The target is a putative transcriptional regulator from Owenweeksia hongkongensis: MKDNSLLKGALSTLILKLLADNGQMYGYEIIQKIKEASADQMQITEGALYPALHKMEQNGLLKSELRPVSGRTRKYYSLSPKGQKATQSKLDQLQEFLSSIQMIIQPKAN

The starting binder is an antibody Fv, with a heavy and a light variable domain: VH: QVQLVQSGAEMKKPGASVKVSCKASGYTLTILFIHWVRQAPGQGLEWMGWINLNSGKTNYAQKFQDWVTMTRDTSINTAYMELRLRSDDTAVYYCARPRVDGSETGFLDWGQGTLVTVSS VL: DIQMTQSPSFLSASVGDRVTITCRASQGIDYYLAWYQQKPGKAPKLLIYAADNLQRGVPSRFGGSGSGTEFTLTISSLQPEDFATYYCQQDYGDPWTFGPGTKVEIK

Structure prediction before any mutation:
């Protein structure tokens, strides 16, 4: 169906935004929030999400916590202090990029 | 990789109890749930309940509430399921562990099963 | 209790066929559905979790879909090693329950 390469390029920024807005989230919850927020037009597989989460945790942007939840162990992610500092800068960069792209692809009025 | 190894087959009479063990190895998590699932010969799978190996907290399916006791020994990472047996309790009893990484739905790791035969 | 049903109970198909197994829940279970393969004398093996996610190490010919009350397991090109019984399972509500199984035989 639709190629998700643009989504993959923004994935870490989207994760930062979601965690900033919602606090702690577990991985499937992140997938569902992206799907809902995009009116089902964006879909992230667990195969794409979990390598990104693990790399972001390795880079110190995220921290994680295990909790028992009714017969299962659930891993929650949240922003570290470094991740909190990085989030606004990453969002600003993405917004600037999108604005620049809009300027390029919008037809000019005659 | 988590491995679950169960105790061997048992033959019992109605009214006796059986205690099946499930030893977990190869894991690094600080919180581990062990579920018990049984399967009568030629039949489907039936969930019995779980035990949290960390806290010892249990949750039994209502059908088994007065018949099953689940315990653990944290020093050897082993869960136990003890059942007071009736004539219709012949089954293979499995221990199983839910997924942890990613979505937590589904039993990823299973023990090899323990056949408990109840005959008069 | 949340009752799970499966259809068909039994099917016979040729190598290479596309096979579809349906699982229905008696009430909404969101994405809390797993699919298992079980061969005689063996423990069940997880194929699909959270309705549509392929477990690591499972061949890509297996796929899951659905949400809410109706779910499907698809085998896109049946192989001889896929002879087995397939179970769905919900872990949305207590007690956790399994479907009755679908036995797949290869012609």
């Amino acid at each position: 169906m639709k190629d998700n390469s643009l989504l993959k390029g923004a994935l870490s920024t989207l994760i930062l935004k979601l965690l900033a807005d919602n606090g702690q989230m577990y991985g499937y919850e992140i997938i569902q929030k992206i799907k809902e927020a995009s009116a089902d037009q964006m879909q992230i597989t667990e195969g794409a999400l979990y390598p990104a989460l693990h790399k972001m945790e390795q880079n110190g942007l995220l921290k994680s916590e295990l909790r028992p939840v009714s017969g299962r162990t659930r891993k929650y992610y949240s922003l570290s202090p470094k991740g909190q500092k990085a989030t606004q800068s990453k969002l600003d960069q993405l917004q600037e990029f999108l604005s620049s792209i809009q300027m390029i692809i919008q037809p000019k009025a005659n | 990789q988590v491995q679950l190894v169960q105790s061997g087959a048992e033959m019992k009479k109605p009214g006796a109890s059986v205690k099946v063990s499930c030893k977990a190895s190869g894991y690094t998590l600080t919180i581990l749930f062990i579920h018990w699932v049984r399967q009568a010969p030629g039949q489907g799978l039936e969930w019995m309940g779980w035990i949290n190996l960390n806290s010892g907290k249990t949750n039994y399916a209502q059908k088994f509430q007065d018949w099953v006791t689940m315990t653990r020994d944290t020093s050897i990472n082993t869960a136990y399921m003890e059942l007071r047996l009736r004539s219709d309790d012949t089954a293979v009893y499995y221990c199983a562990r839910p997924r942890v990484d990613g979505s937590e739905t589904g039993f990823l790791d299973w023990g090899q099963g323990t056949l408990v035969t109840v005959s008069s | 209790d949340i009752q799970m049903t499966q259809s068909p109970s039994f099917l016979s198909a040729s190598v290479g066929d596309r096979v579809t197994i349906t699982c229905r829940a008696s009430q909404g279970i969101d994405y809390y559905l797993a699919w298992y393969q079980q061969k005689p004398g063996k423990a069940p093996k997880l194929l699909i979790y959270a309705a549509d996610n392929l477990q690591r190490g499972v061949p890509s010919r297996f796929g899951g879909s659905g949400s809410g009350t109706e779910f499907t397991l698809t085998i896109s090109s049946l192989q001889p090693e896929d002879f087995a019984t397939y179970y769905c399972q919900q872990d949305y509500g207590d007690p956790w329950t399994f479907g009755p199984g679908t036995k797949v035989e290869i012609k």

Each chain is numbered sequentially, not by an antibody scheme. All structures and binding changes here are computational predictions, not experimental observations.

The site has two parts: a pair of target strands joined by a turn, running from Leu66 to Arg74, and a helical patch that includes Tyr28, Glu46 and Tyr50. At the start, heavy-chain Ile31, Phe33, His35 and Trp50 cradle the strands and turn. The target's Arg72 lies between the antibody chains, forming a salt bridge with light-chain Asp91, while Arg74 pairs with heavy-chain Glu104. CDR-H3 and the light chain also reach the helical patch. Each design is built on the best so far, the incumbent, and compared with it.

How does heavy-chain Asp101Ser, in CDR-H3, stack up against the incumbent on binding? It is predicted to be roughly level. The aspartate only grazes the target's Tyr50 and His54, and the serine only grazes Glu46 and Tyr50. The charge seems to matter little at this edge of the interface, and the starting design stays.

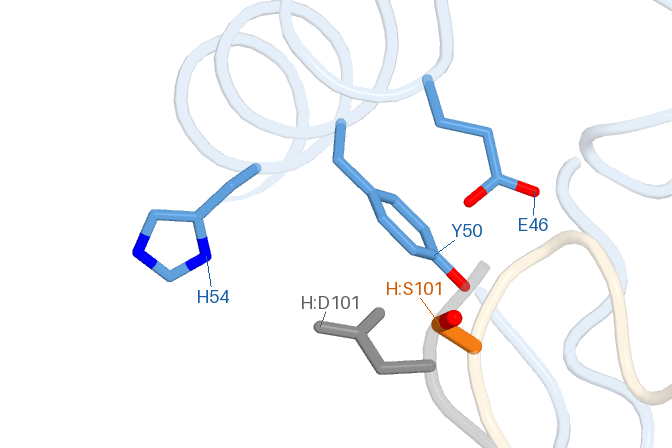
Heavy-chain Asp101Ser near the target's Glu46, Tyr50 and His54, with the old side chain gray, the new one orange and target residues blue. Dashes in these pictures mark polar contacts in a single prediction; the discussion ignores those that don't recur across predictions.

Is light-chain Asn53Lys, in CDR-L2, likely to strengthen binding? No, it probably weakens it. The asparagine sits at the fringe of the target's Glu46, so a positive charge might seem welcome. But the lysine design cannot be placed reliably on the target, and so faint an original contact does not explain the loss.

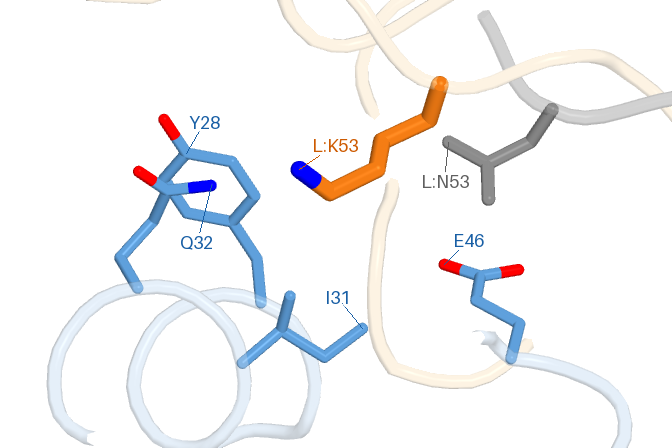
Light-chain Asn53Lys with the target's Tyr28, Ile31, Gln32 and Glu46.

How is binding affected by heavy-chain Phe33His, His35Glu and Gly102Tyr together? Very negatively, the model predicts. In CDR-H1, Phe33 lies against the target's Pro68, Gly71 and Arg72, and His35 hydrogen-bonds to the backbone of Gly71. Gly102, in CDR-H3, just skims Glu46 and Tyr50. No dependable complex emerges. Making the cradle more polar could be responsible, as could replacing a flexible glycine with a bulky ring.

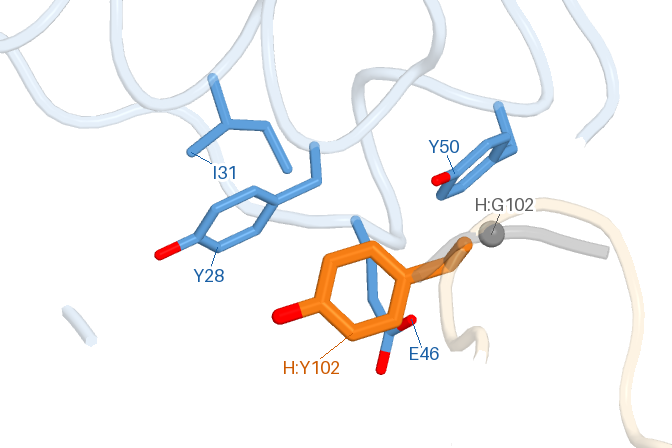
Heavy-chain Gly102Tyr with the target's Tyr28, Ile31, Glu46 and Tyr50.

Where does heavy-chain His35Asn alone stand against the incumbent? Behind it in predicted binding. The histidine both rests against the target's Gly71 and hydrogen-bonds to its backbone. Asparagine can also donate a hydrogen bond, yet its binding mode is uncertain. The ring's reach and shape may be what suits this turn, where glycine leaves the backbone exposed.

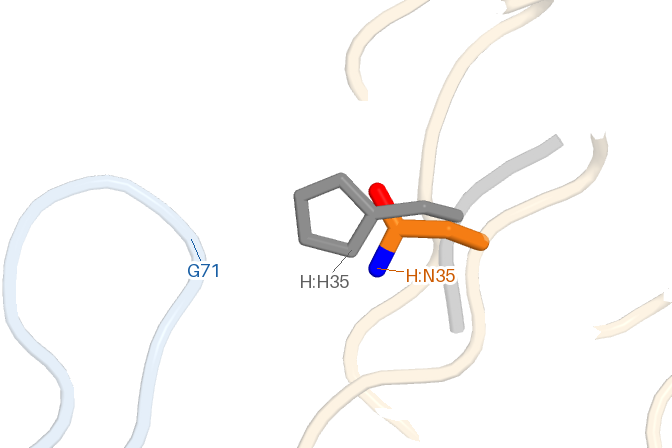
Heavy-chain His35Asn beside the target's Gly71.

Are heavy-chain Thr30Ser and Phe33Leu, with light-chain Tyr32Phe, likely to strengthen binding? No, they probably weaken it greatly. Thr30 hardly meets the target's Leu66, but Phe33 covers the turn, and Tyr32, in CDR-L1, leans on Arg72. The model finds no convincing arrangement for this design. Leucine stays hydrophobic but lacks a flat aromatic face to lay against proline, glycine and arginine, a plausible cost that cannot be separated from the other mutations.

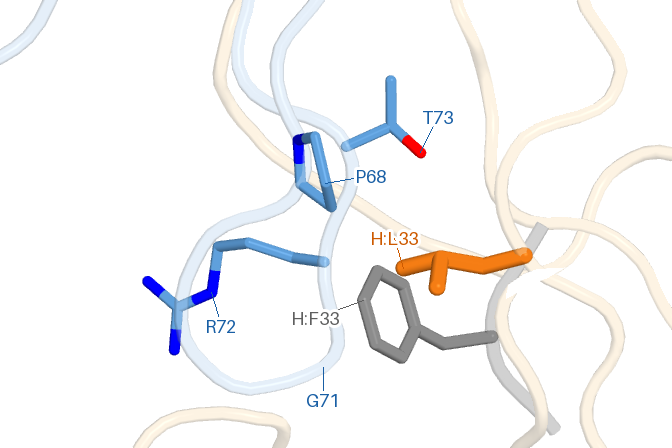
Heavy-chain Phe33Leu with the target's Pro68, Gly71, Arg72 and Thr73.

What does heavy-chain Pro98Trp do to binding? It is predicted to harm it severely. Pro98, near the base of CDR-H3, presses against the target's Arg72, and with tryptophan there the complex cannot be modelled with confidence. The large ring may crowd the arginine, or the loop may depend on proline to hold its shape.

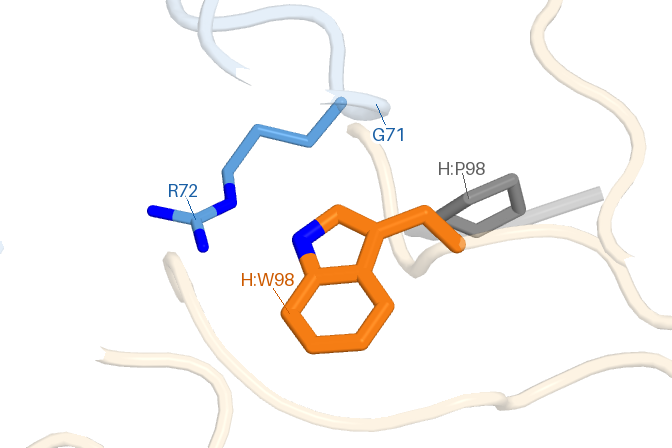
Heavy-chain Pro98Trp beside the target's Gly71 and Arg72.

How does a design with heavy-chain Leu32Pro and Phe33Leu and light-chain Tyr32Gln compare with the incumbent? It falls far behind in predicted binding. Leu32 makes only glancing contact with the target's Thr73, but a proline could distort CDR-H1, and the other mutations remove aromatic rings from beside Arg72. The new geometry is unresolved, so all of these remain suspects.

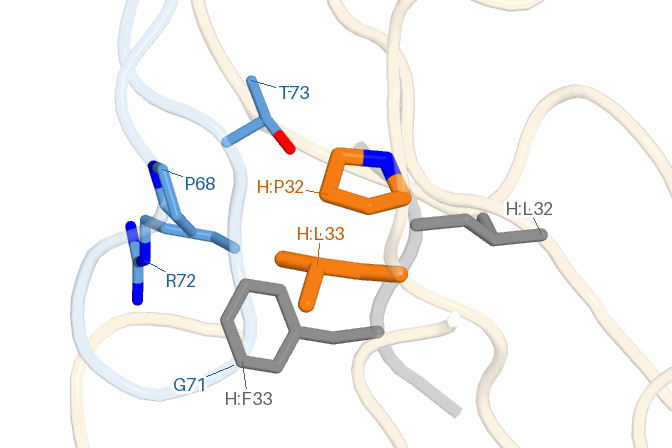
Heavy-chain Phe33Leu and Leu32Pro with the target's Pro68, Gly71, Arg72 and Thr73.

Should heavy-chain Thr30Gly and Arg99Tyr, with light-chain Tyr31Asp, strengthen binding? No, they probably weaken it. Thr30 is peripheral, but Arg99, in CDR-H3, forms a salt bridge with the target's Glu46, and Tyr31, in CDR-L1, rests on Tyr28. No trustworthy pose results. Removing a positive charge and adding a negative one near an acidic residue may be unfavorable, as may losing the light-chain ring.

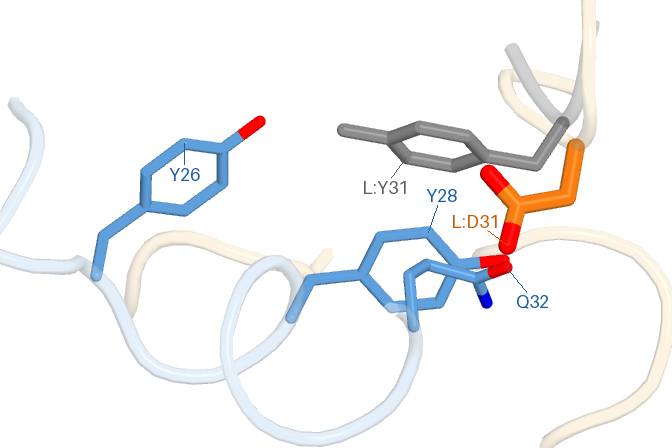
Light-chain Tyr31Asp, with the variant laid onto the earlier design's pose, near the target's Tyr26, Tyr28 and Gln32.

How is binding affected by heavy-chain Glu104Asp and Thr105Phe, in CDR-H3, plus light-chain Asp52Glu, in CDR-L2? Positively, according to the model. The shorter Asp104 keeps the salt bridge to the target's Arg74 and the contact with Arg72, and adds a backbone hydrogen bond involving Arg72. Thr105 has no lasting contact, whereas Phe105 settles against Tyr28. Light-chain position 52 stays clear of the target with either acid.

Meanwhile, heavy-chain Ser103 loses its backbone hydrogen bond to Glu46, and light-chain Tyr32 eases away from Arg72. The new aromatic contact and hydrogen bond plausibly outweigh those losses, though no mutation can take sole credit. All three carry forward in the new incumbent.

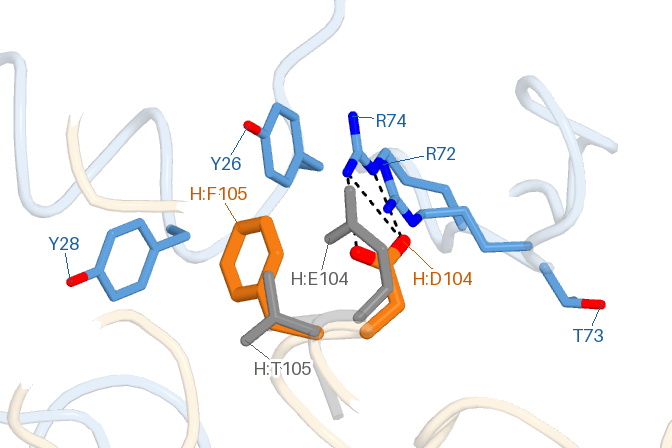
Heavy-chain Glu104Asp and Thr105Phe with the target's Tyr26, Tyr28, Arg72, Thr73 and Arg74.

How do heavy-chain Phe33Trp, Arg99Lys and Asp104Lys stack up against this incumbent? Far behind it, by prediction. Tryptophan enlarges the ring over the target's turn, Lys99 alters the partner of Glu46, and Lys104 puts a positive charge where an acid meets Arg72 and Arg74. The design has no reliable docked structure. Charge repulsion is an obvious candidate, but it is not tested alone.

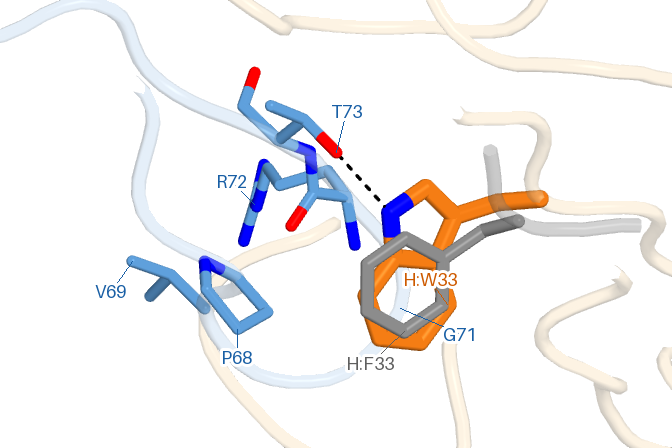
Heavy-chain Phe33Trp with the target's Pro68, Val69, Gly71, Arg72 and Thr73.

Is the combination of heavy-chain Pro98Thr, Asp104Tyr and Phe105Ser likely to strengthen binding? No, it probably weakens it sharply. Thr98 only brushes the target's turn and Arg72, where proline fits closely. Tyr104 lies against Tyr28 and Glu46, giving up the Arg74 salt bridge and the Arg72 contacts. Ser105 leaves Tyr28 to touch and hydrogen-bond with Arg72, and light-chain Asn53 gains contact with Glu46. These new interactions apparently cannot replace the old ones.

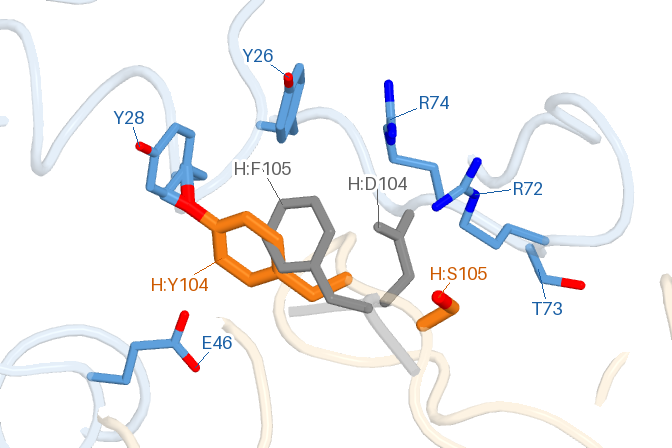
Heavy-chain Asp104Tyr and Phe105Ser with the target's Tyr26, Tyr28, Glu46, Arg72, Thr73 and Arg74.

What happens to binding with heavy-chain Thr28Asp and Phe105Ser and light-chain Tyr31Asn? It is predicted to decline. Heavy-chain position 28, in CDR-H1, goes from no stable contact to a faint one with the target's Leu66. Phe105 and Tyr31 both lie against the target's Tyr28, with Tyr31 also reaching Gln32, and neither small polar replacement holds on to the target. Heavy-chain Asp101 gains a hydrogen bond to His54, but stripping the aromatic cover from Tyr28 seems to cost more.

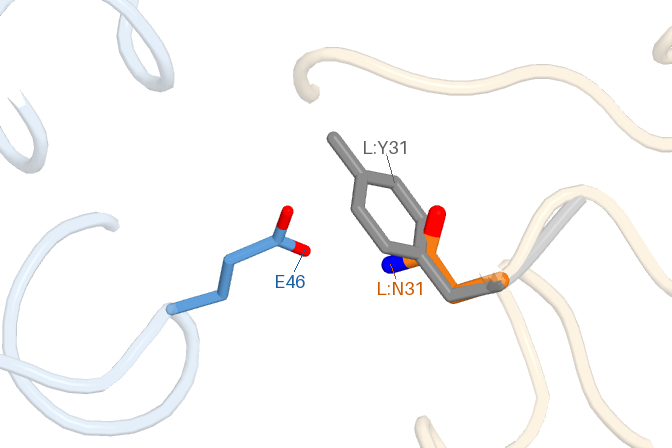
Light-chain Tyr31Asn, with the old binder laid onto the new pose, near the target's Glu46.

How does light-chain Tyr32Val fare against the incumbent? Far ahead of it in predicted binding. By now the tyrosine only skims the target's Tyr26 and Arg72, and the valine only skims Tyr28. The gains lie with other residues: heavy-chain Ser103 meets Tyr50, heavy-chain Phe105 reaches Glu46, and light-chain Asp30 comes against Tyr28, although light-chain Tyr49 loses its hydrogen bond to Glu46.

Removing a bulky, underused ring may let the surrounding loops settle onto the helical patch. The earlier phenylalanine and glutamine substitutions here came with other mutations, so they say little about this position. Val32 is kept, and this design becomes the incumbent.

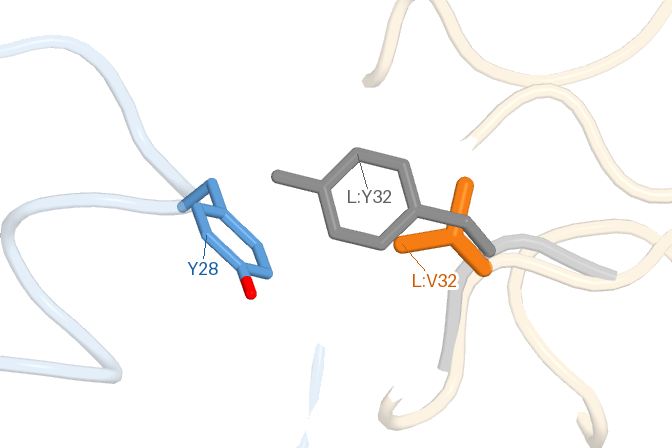
Light-chain Tyr32Val, with the old binder laid onto the new pose, near the target's Tyr28.

Is heavy-chain Ser103Thr, with light-chain Glu52Pro and Asn53Gly, likely to improve binding? No, it probably weakens it. Ser103 hydrogen-bonds to the target's Glu46 and touches Tyr50, while threonine merely rests against Glu46. In the incumbent, Glu52 lies against Thr45 and Asn53 hydrogen-bonds to the backbone of Gly47, and both contacts disappear. Heavy-chain Phe105 also leaves Glu46.

Heavy-chain Asp101 and Asp104 gain salt bridges with Lys75 and Arg72, respectively, and light-chain Val32 moves onto Tyr28. These seem not to repay the looser hold around Glu46.

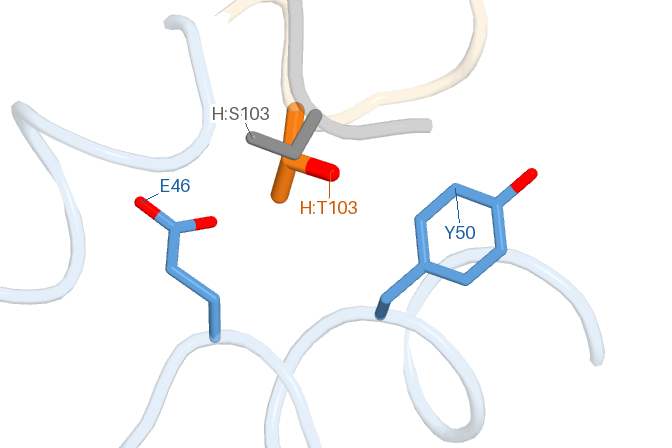
Heavy-chain Ser103Thr beside the target's Glu46 and Tyr50.

How is binding affected by light-chain Tyr31Pro? Very negatively, in the prediction. Tyr31 now spans the target's Tyr28, Ile31 and Glu46 and hydrogen-bonds to Glu46. Proline keeps only the Tyr28 contact. Light-chain Asp30 also loses its hydrogen bond to Tyr28, heavy-chain Phe105 leaves Glu46, and heavy-chain Ser103 trades its packing against Tyr50 for a backbone hydrogen bond.

New contacts from heavy-chain Leu29 to Leu66 and Asp104 to Arg72 do not make up the difference. As with the aspartate and asparagine designs, the result suggests that this position needs tyrosine's broad ring and the reach of its hydroxyl.

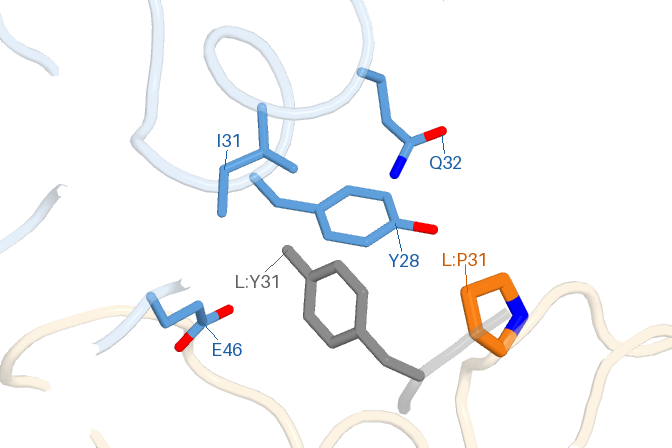
Light-chain Tyr31Pro with the target's Tyr28, Ile31, Gln32 and Glu46.

How do heavy-chain Gly102Asn and Phe105Pro, with light-chain Asp91Arg, measure up to the incumbent? They are predicted to fall far behind. Gly102 is only just in touch with the target's Tyr50, but Phe105 spans Tyr28, Glu46 and Arg72. Asp91, in CDR-L3, holds Arg72 through a salt bridge and a backbone hydrogen bond. The model cannot settle on a pose. Facing arginine with arginine and replacing a central ring with proline are both plausible causes.

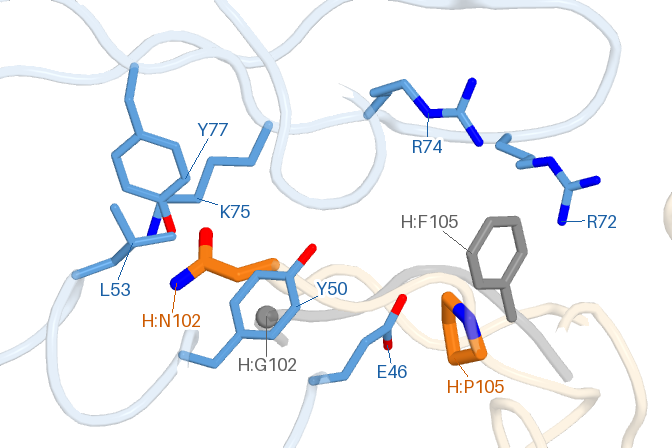
Heavy-chain Gly102Asn and Phe105Pro, with the variant laid onto the earlier design's pose, near the target's Glu46, Tyr50, Arg72 and Arg74.

The best design overall carries heavy-chain Glu104Asp and Thr105Phe with light-chain Asp52Glu and Tyr32Val. Its interface is modelled with confidence, and it is predicted to bind far better than the start.

Its sequence is: VH: QVQLVQSGAEMKKPGASVKVSCKASGYTLTILFIHWVRQAPGQGLEWMGWINLNSGKTNYAQKFQDWVTMTRDTSINTAYMELRLRSDDTAVYYCARPRVDGSDFGFLDWGQGTLVTVSS VL: DIQMTQSPSFLSASVGDRVTITCRASQGIDYVLAWYQQKPGKAPKLLIYAAENLQRGVPSRFGGSGSGTEFTLTISSLQPEDFATYYCQQDYGDPWTFGPGTKVEIK

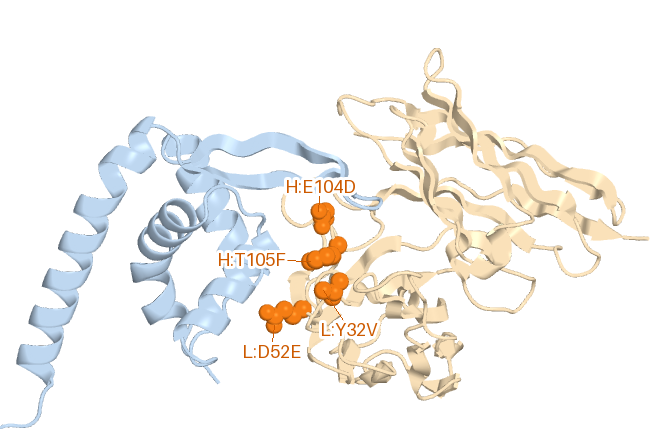
The whole final complex, with the target pale blue, the binder pale orange and side chains that differ from the start as orange spheres.

For the target's strands and turn, the predictions favor a closely shaped cradle of heavy-chain Ile31, Phe33, His35 and Trp50, with His35 hydrogen-bonding to the backbone of Gly71. For Arg72 and Arg74, they favor acids at light-chain 91 and heavy-chain 104, with light-chain Trp96 alongside Arg72 and proline retained at heavy-chain 98.

On the helical patch, they favor aromatic rings at heavy-chain 105 and light-chain 31 to cover Tyr28 and Glu46, hydrogen-bonding side chains at heavy-chain 103 and light-chain 53, and a compact valine at light-chain 32. They argue against positive charges facing the arginines, bulk at heavy-chain 98, and giving up the rings that cover the turn and Tyr28, although several of these warnings rest on mutations tested only in combination.